User: The target is the Rieske (2Fe-2S) protein from a Planctomycetota bacterium.

Target sequence: MSSELQPDTESGTRWTPLVPLADLPTDGEGRTVELNGFRLAVFHLDGEVRVVDDECPHAGASLGAGICVSGEVTCPWHGWHFRLSDGENTDGLPERVAVYAARVSAEGIVEAVLG

Starting nanobody, numbered sequentially along the chain: QVQLVESGGGLVQAGGTLKLSCAASGSISDFNIMAWYRQAPGKQRELVASISSNGRRLYADSVKGRFTISKDNAENTLYLRMNSLKPEDTAVYYCKALEVLNGEPHTYWGQGTQVTVSS

Co-folded model of the target and the binder:
Amino acid sequence: MSSELQPDTESGTRWTPLVPLADLPTDGEGRTVELNGFRLAVFHLDGEVRVVDDECPHAGASLGAGICVSGEVTCPWHGWHFRLSDGENTDGLPERVAVYAARVSAEGIVEAVLG
Amino acid sequence: QVQLVESGGGLVQAGGTLKLSCAASGSISDFNIMAWYRQAPGKQRELVASISSNGRRLYADSVKGRFTISKDNAENTLYLRMNSLKPEDTAVYYCKALEVLNGEPHTYWGQGTQVTVSS
């Protein structure tokens, strides 16, 4: 433990385990995870994990049932696109999706900050 | 039940061009997303390119600028034009279609077509 009085206690950050990394597709498909009142879309692509709200803001479709290419997810219903790094709609529309901080634990579990 | 059949694969020298086709047994205007995937021996399948119902096209970084996805709704066919081919493009290429029926996603896959790029 570093003597620097680490800032993690200042944040109150809680990392919630979601799903083993090994259970995620790496081919651009995602996985929907439901837990603690959240419905989340989880992607593992290009060595990075991304966690966003699963509900597309247009009509509520599952983004985890969509596909991810080059950091953008395509919603399966009407083809809206969102950048997974910041949740911005990349078709020029104002709607966004929430993005959650995500990491992979030493045990190989995808974790996110939910709240 | 939609069937997808890929064709146009083959052996080509590095730097060459191929055009893959994916013929659907039904109307492709009903598909919400169509895509090309590829799988090299001993590797996991990877998404190469997609086209959504609003016409927007996305590409994996490894093929961007070299590959073009397109579709012809009148011929019910998806295409992948592959230029400047490299040995690392060697793979079986698969066509995928996703259709949402009554709020439920349904996925269809083709059987694949082999692309081999010799150095």

The structures and all effects on binding come from a model's predictions, with nothing measured.

If we introduce N54Y, should we expect the binder to improve?

Model: No, expect a decline. The binder's Asn54, in CDR2, hydrogen bonds to the backbone of the target's Gly79. Tyrosine only rests against that glycine, and its ring may be too bulky here.

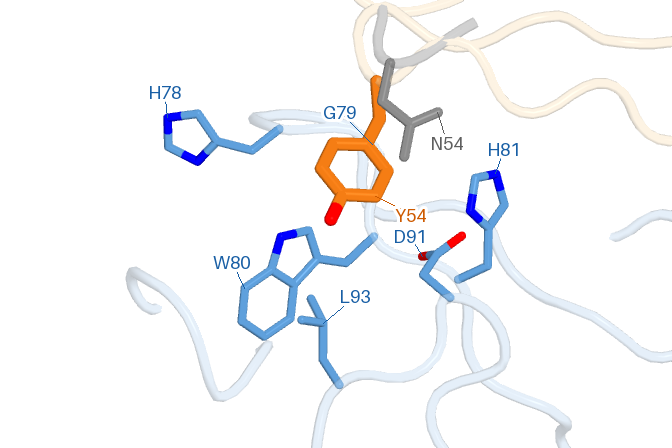
N54Y near the target's His78, Gly79 and His81, with the old side chain gray, the new one orange and target residues blue. Dashes in these pictures mark polar contacts in a single prediction; some don't hold up in repeat predictions, and the text doesn't count them.

User: Does S52T weaken binding?

Model: Yes, it is predicted to. Ser52 in CDR2 just grazes the target's Thr74, Gly79 and His81. Threonine packs against Gly79, but the binder's Asn54 loses its bond there and its Arg56 loses contacts with the target's Thr90. The added branch may displace the loop.

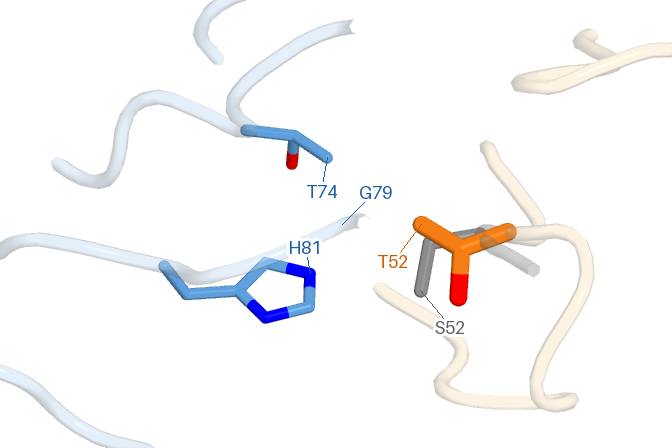
S52T beside the target's Thr74, Gly79 and His81.

User: In which direction does I33Q+S50M+L58N push binding?

Model: Sharply downward in the prediction, with no reliable bound arrangement. Ile33 in CDR1 normally covers the target's Ile67 and Thr74, while in CDR2 Ser50 skims Ile67 and Val69, and Leu58 lies against Val69, Glu72 and His81. Polar replacements may suit this partly greasy strand surface poorly, though no single mutation can be blamed.

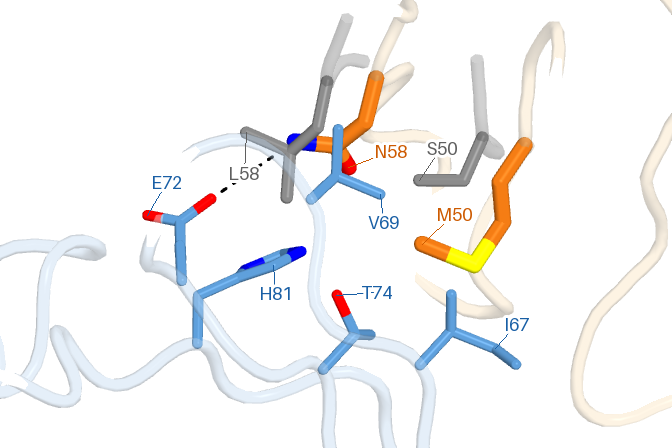
L58N and S50M by the target's Ile67, Val69, Glu72, Thr74 and His81.

User: Can you tell me whether I33L+L98T+G103R damages the interface?

Model: Yes, predicted binding suffers. Leu33 keeps isoleucine's contacts, and Arg103 in CDR3 packs on the target's Trp77, which glycine hardly reached. However, Thr98 gives up leucine's hold on the target's Pro76, and the binder's Asn32 and Val100 also lose contacts with it. Uncovering that proline is a plausible cost, though the mutations are not separated.

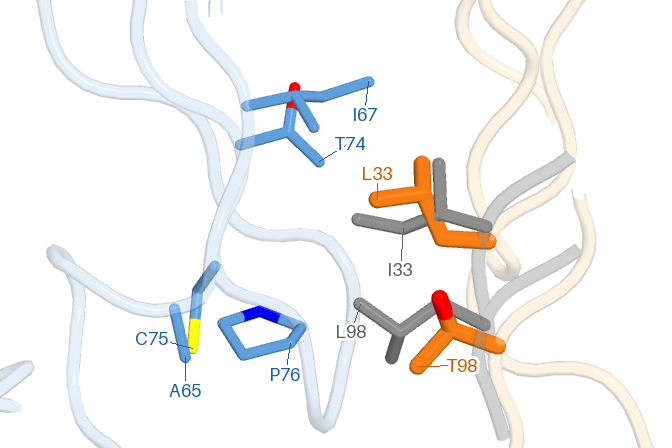
I33L and L98T near the target's Ile67, Thr74 and Pro76.

User: Does I33L+R56P+Y59H reduce the binder's affinity?

Model: Yes, predicted affinity falls steeply, and the model cannot place the binder with confidence. Arg56 in CDR2 forms salt bridges with the target's Glu72 and Asp91, hydrogen bonds to Thr90 and packs on His81. Proline has neither the charge nor the reach for this. Tyr59 only brushes the target, so losing the arginine is the leading suspect, though unproven.

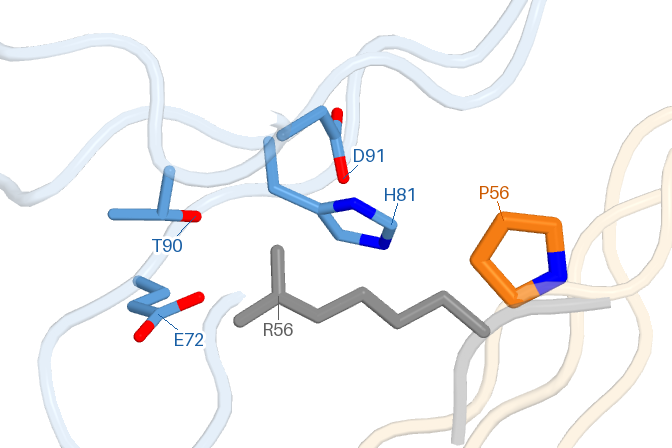
R56P facing the target's Glu72, His81, Thr90 and Asp91.

User: What is the expected binding outcome of L58I?

Model: Probably diminished binding. Isoleucine touches the same target residues as leucine, Val69, Glu72 and His81, so the contacts do not explain it. Branching nearer the backbone may fit less comfortably.

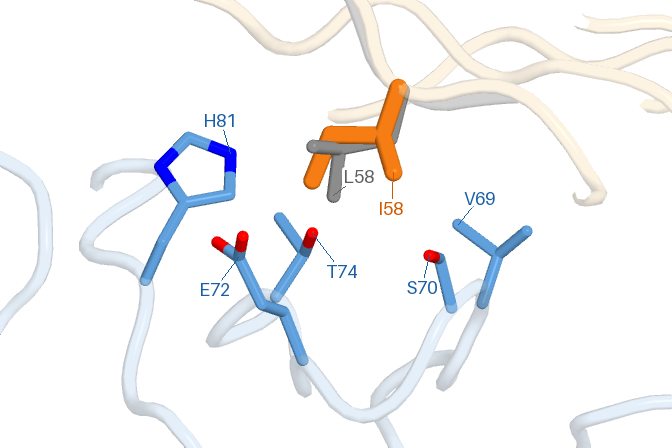
L58I against the target's Val69, Glu72 and His81.

User: If we introduce N32L, should we expect an improvement?

Model: No, expect a large decline, with no dependable docking. Asn32 in CDR1 hydrogen bonds to the target's backbone at Pro76 and Trp77. Leucine is similar in size but has no amide, so it would probably cover those polar groups without satisfying them.

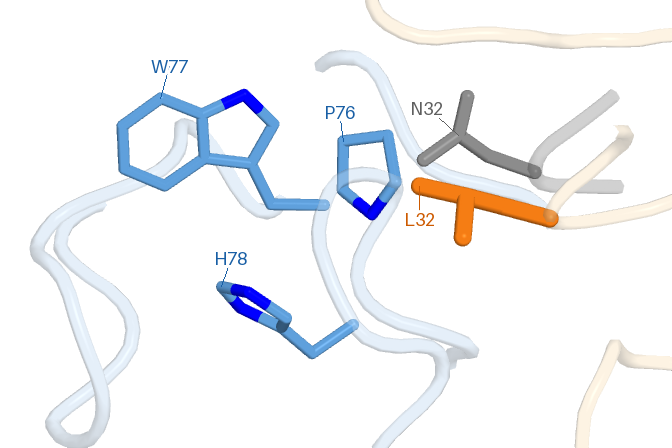
N32L next to the target's Pro76, Trp77 and His78.

User: Does S52V weaken binding?

Model: Yes, according to the model. Valine packs against the target's Gly79 and His81, yet the binder's Asn54 again loses its bond to Gly79. Valine and threonine both branch at the first side-chain carbon, which suggests that shape crowds this spot.

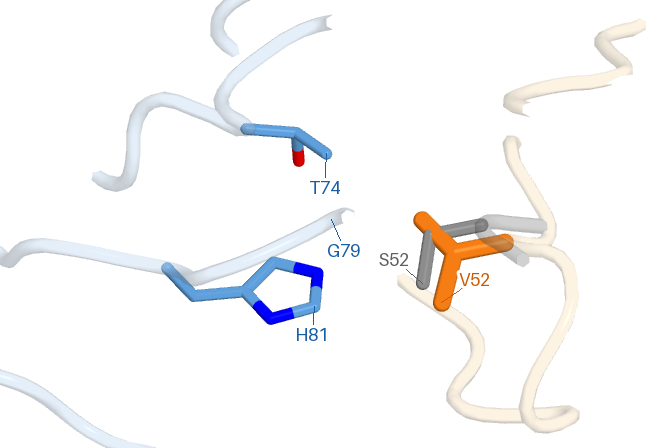
S52V beside the target's Thr74, Gly79 and His81.

User: Which way does S53I push binding?

Model: Upward, the model predicts. Ser53 in CDR2 hardly meets the target's loop from Trp77 to Gly79, whereas isoleucine packs on His78. It probably buries more of that residue without disturbing neighboring contacts. This becomes the best design so far.

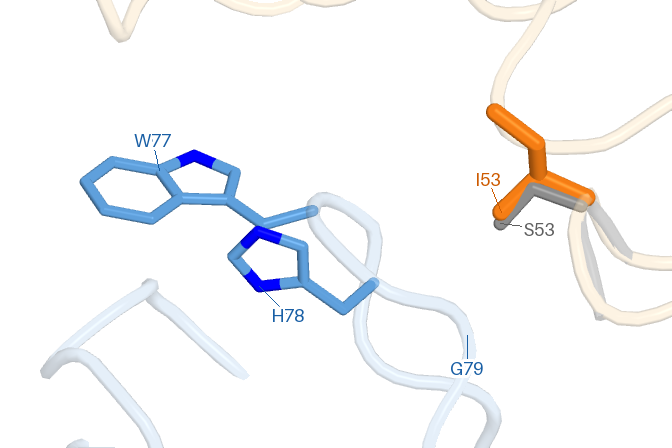
S53I near the target's Trp77, His78 and Gly79.

User: Would N54T damage the interface of that design?

Model: No, predicted binding holds about level. Threonine loses the hydrogen bond to the target's Gly79 and only skims His78, Gly79 and His81, so that bond appears dispensable. With no clear gain, Asn54 stays.

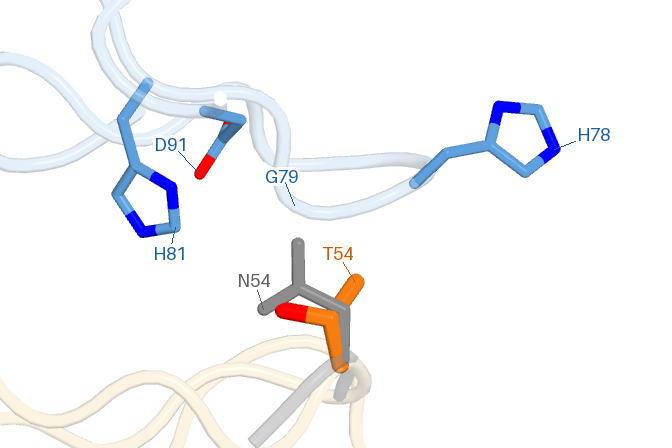
N54T near the target's His78, Gly79 and His81.

User: Does N54H reduce affinity?

Model: Yes, modelled affinity decreases. Histidine hydrogen bonds to the target's backbone at His78 instead of Gly79. Since tyrosine also does worse while threonine is tolerated, ring size seems to matter more than keeping a bond.

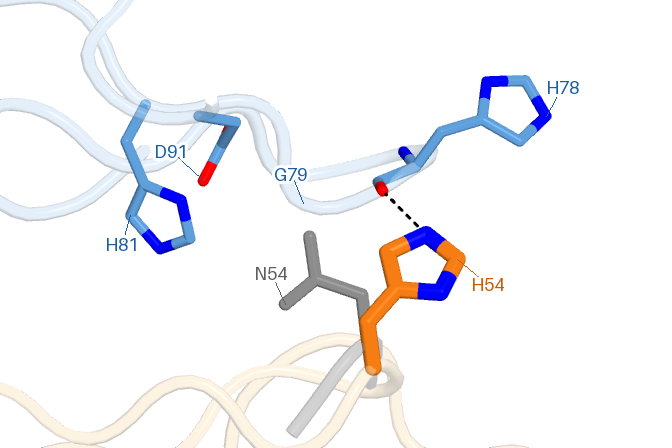
N54H by the target's His78, Gly79 and His81.

User: What outcome is expected from S52A?

Model: Probably unchanged binding. Alanine settles against the target's Gly79, as does the binder's Asn54. The serine hydroxyl seems to contribute little, and a small unbranched replacement fits. The mutation is not kept.

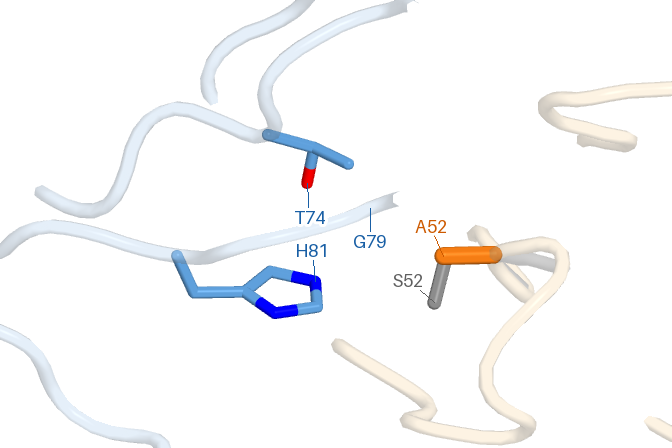
S52A beside the target's Thr74, Gly79 and His81.

User: If we introduce S52R, should the binder improve?

Model: No, expect a severe decline, with no trustworthy complex predicted. Arginine is probably far too long for the space serine occupies by the target's Thr74, Gly79 and His81.

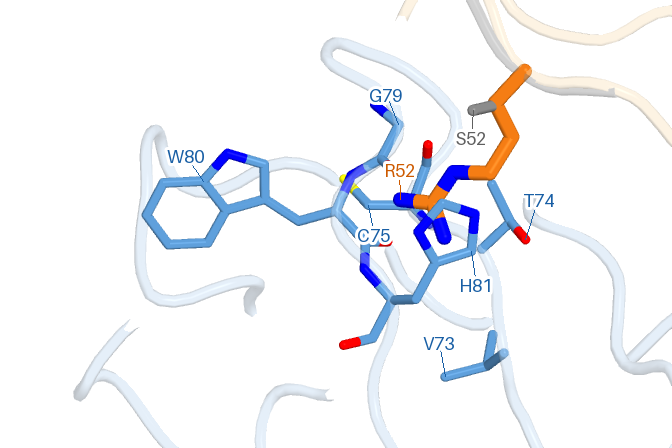
S52R laid onto the earlier design's pose, near the target's Thr74, Gly79, Trp80 and His81.

User: Does N102G weaken binding?

Model: No, predicted binding looks unaffected. Neither asparagine nor glycine makes lasting contact with the target from this CDR3 position. A backbone hydrogen bond appears between the binder's Leu47 and the target's Asp27, without evident benefit, and Asn102 stays.

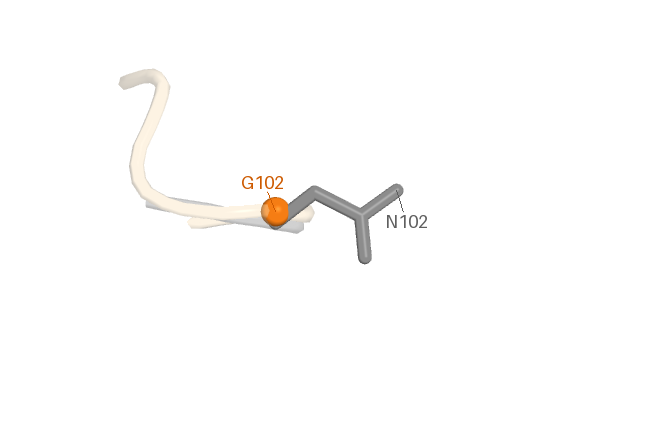
N102G, with no target residue close enough to be drawn.

User: In which direction does P105V push binding?

Model: Upward in the prediction. Pro105 in CDR3 only grazes the target's helical Ala65, while valine packs on both Ala65 and Pro76, a small nonpolar patch suited to its methyl groups. That seems to outweigh the binder's Val100 slipping off Pro76. P105V joins S53I in the best design so far.

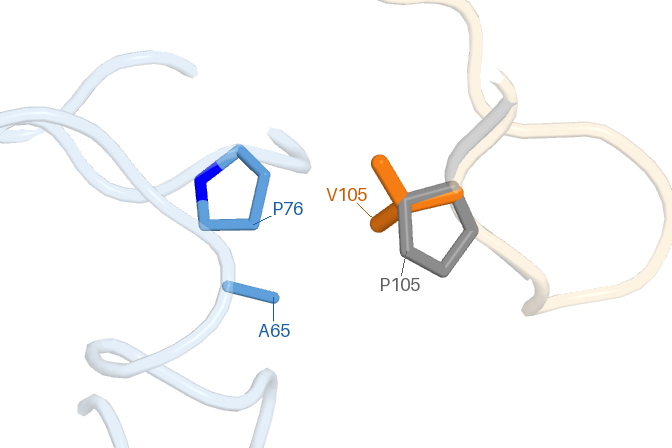
P105V against the target's Ala65 and Pro76.

User: Can you tell whether N32V+S50Q+L58D damages the interface?

Model: Yes, predicted binding suffers badly. Val32 packs along the target's Pro76 to His78 but forfeits asparagine's backbone hydrogen bonds. Gln50 gains a bond to the target's Thr74, while Asp58 keeps only Val69 of leucine's partners and may be repelled by Glu72. The binder's Ile53 also leaves His78. The blame cannot be divided, although the loss at position 32 echoes N32L.

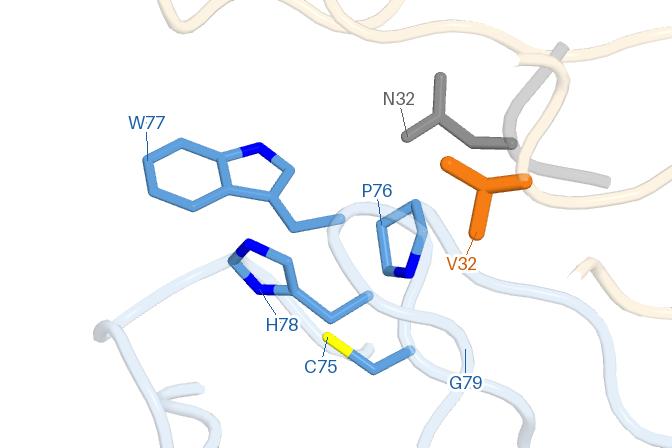
N32V alongside the target's Pro76, Trp77 and His78.

User: Does V105G reduce affinity?

Model: Yes, computed affinity decreases. Glycine loses valine's packing on the target's Ala65 and Pro76. This suggests that valine helps through its side chain, beyond simply removing proline, so Val105 stays.

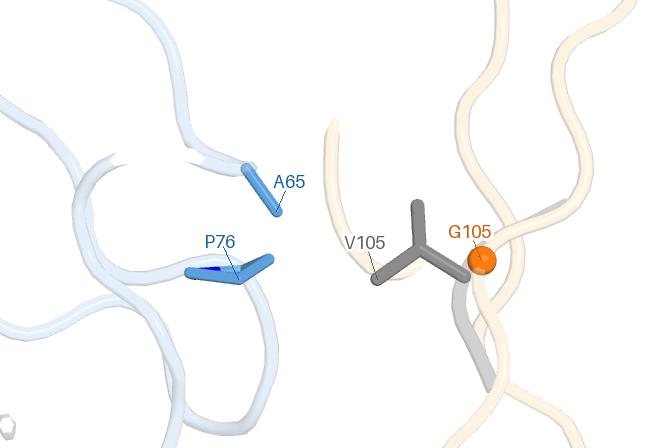
V105G near the target's Ala65 and Pro76.

User: What is the expected outcome of S52D+N54T+T107N?

Model: Probably improved binding. Asp52 packs on the target's Thr74 and hydrogen bonds to His81, both of which serine hardly touched. Thr54 trades the bond to Gly79 for packing, and CDR3 position 107 has no stable contact before or after. The binder's Val100 regains Pro76, while its Leu58 leaves His81. A carboxylate is a good partner for histidine, and N54T alone was neutral earlier, so Asp52 is a plausible contributor, but it is never tested alone. All three mutations are kept.

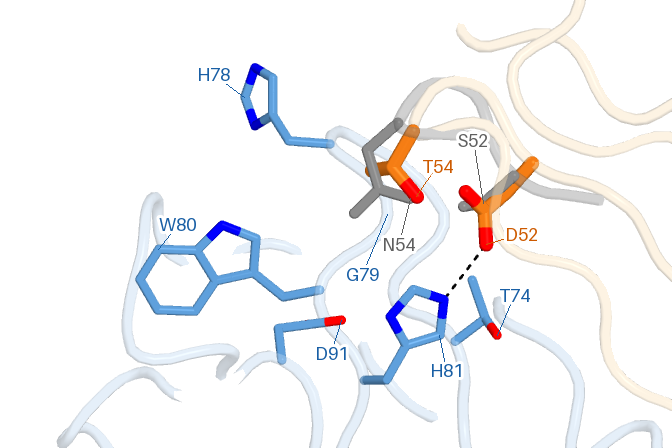
N54T and S52D by the target's Thr74, Gly79 and His81.

User: Which design comes out best, and what does this target want from a binder?

Model: The best design carries S52D+S53I+N54T+P105V+T107N. Its interface is confidently modelled, and it is predicted to bind far better than the start.

Final sequence: QVQLVESGGGLVQAGGTLKLSCAASGSISDFNIMAWYRQAPGKQRELVASIDITGRRLYADSVKGRFTISKDNAENTLYLRMNSLKPEDTAVYYCKALEVLNGEVHNYWGQGTQVTVSS

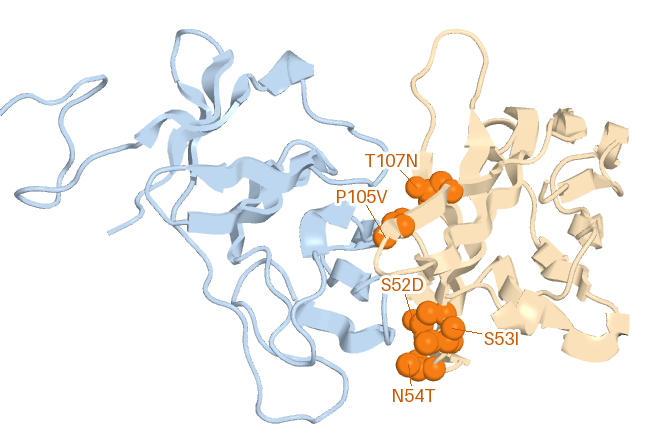
The whole final complex, with the target pale blue, the binder pale orange and side chains that differ from the start as orange spheres.

The predictions favor keeping the binder's Asn32 to bond with the target's backbone at Pro76 and Trp77, and Arg56 to pair with Glu72 and Asp91. They favor nonpolar packing from Ile33 and Leu58 on the target's strands, Ile53 on His78, and Leu98, Val100 and Val105 around Pro76. The evidence for positions 33, 56 and 98 comes only from combined mutations. The binder's Arg45 and Lys96 form salt bridges with the target's Asp27 and Glu29, but are never varied.

Near the target's Gly79 and His81, the predictions favor compact side chains: serine, alanine or, in the final combination, aspartate at binder position 52, and asparagine or threonine at 54. They disfavor threonine, valine and arginine at 52, rings at 54, isoleucine at 58, glycine at 105 and nonpolar replacements for Asn32. Added packing appears to help most when the surrounding polar contacts survive.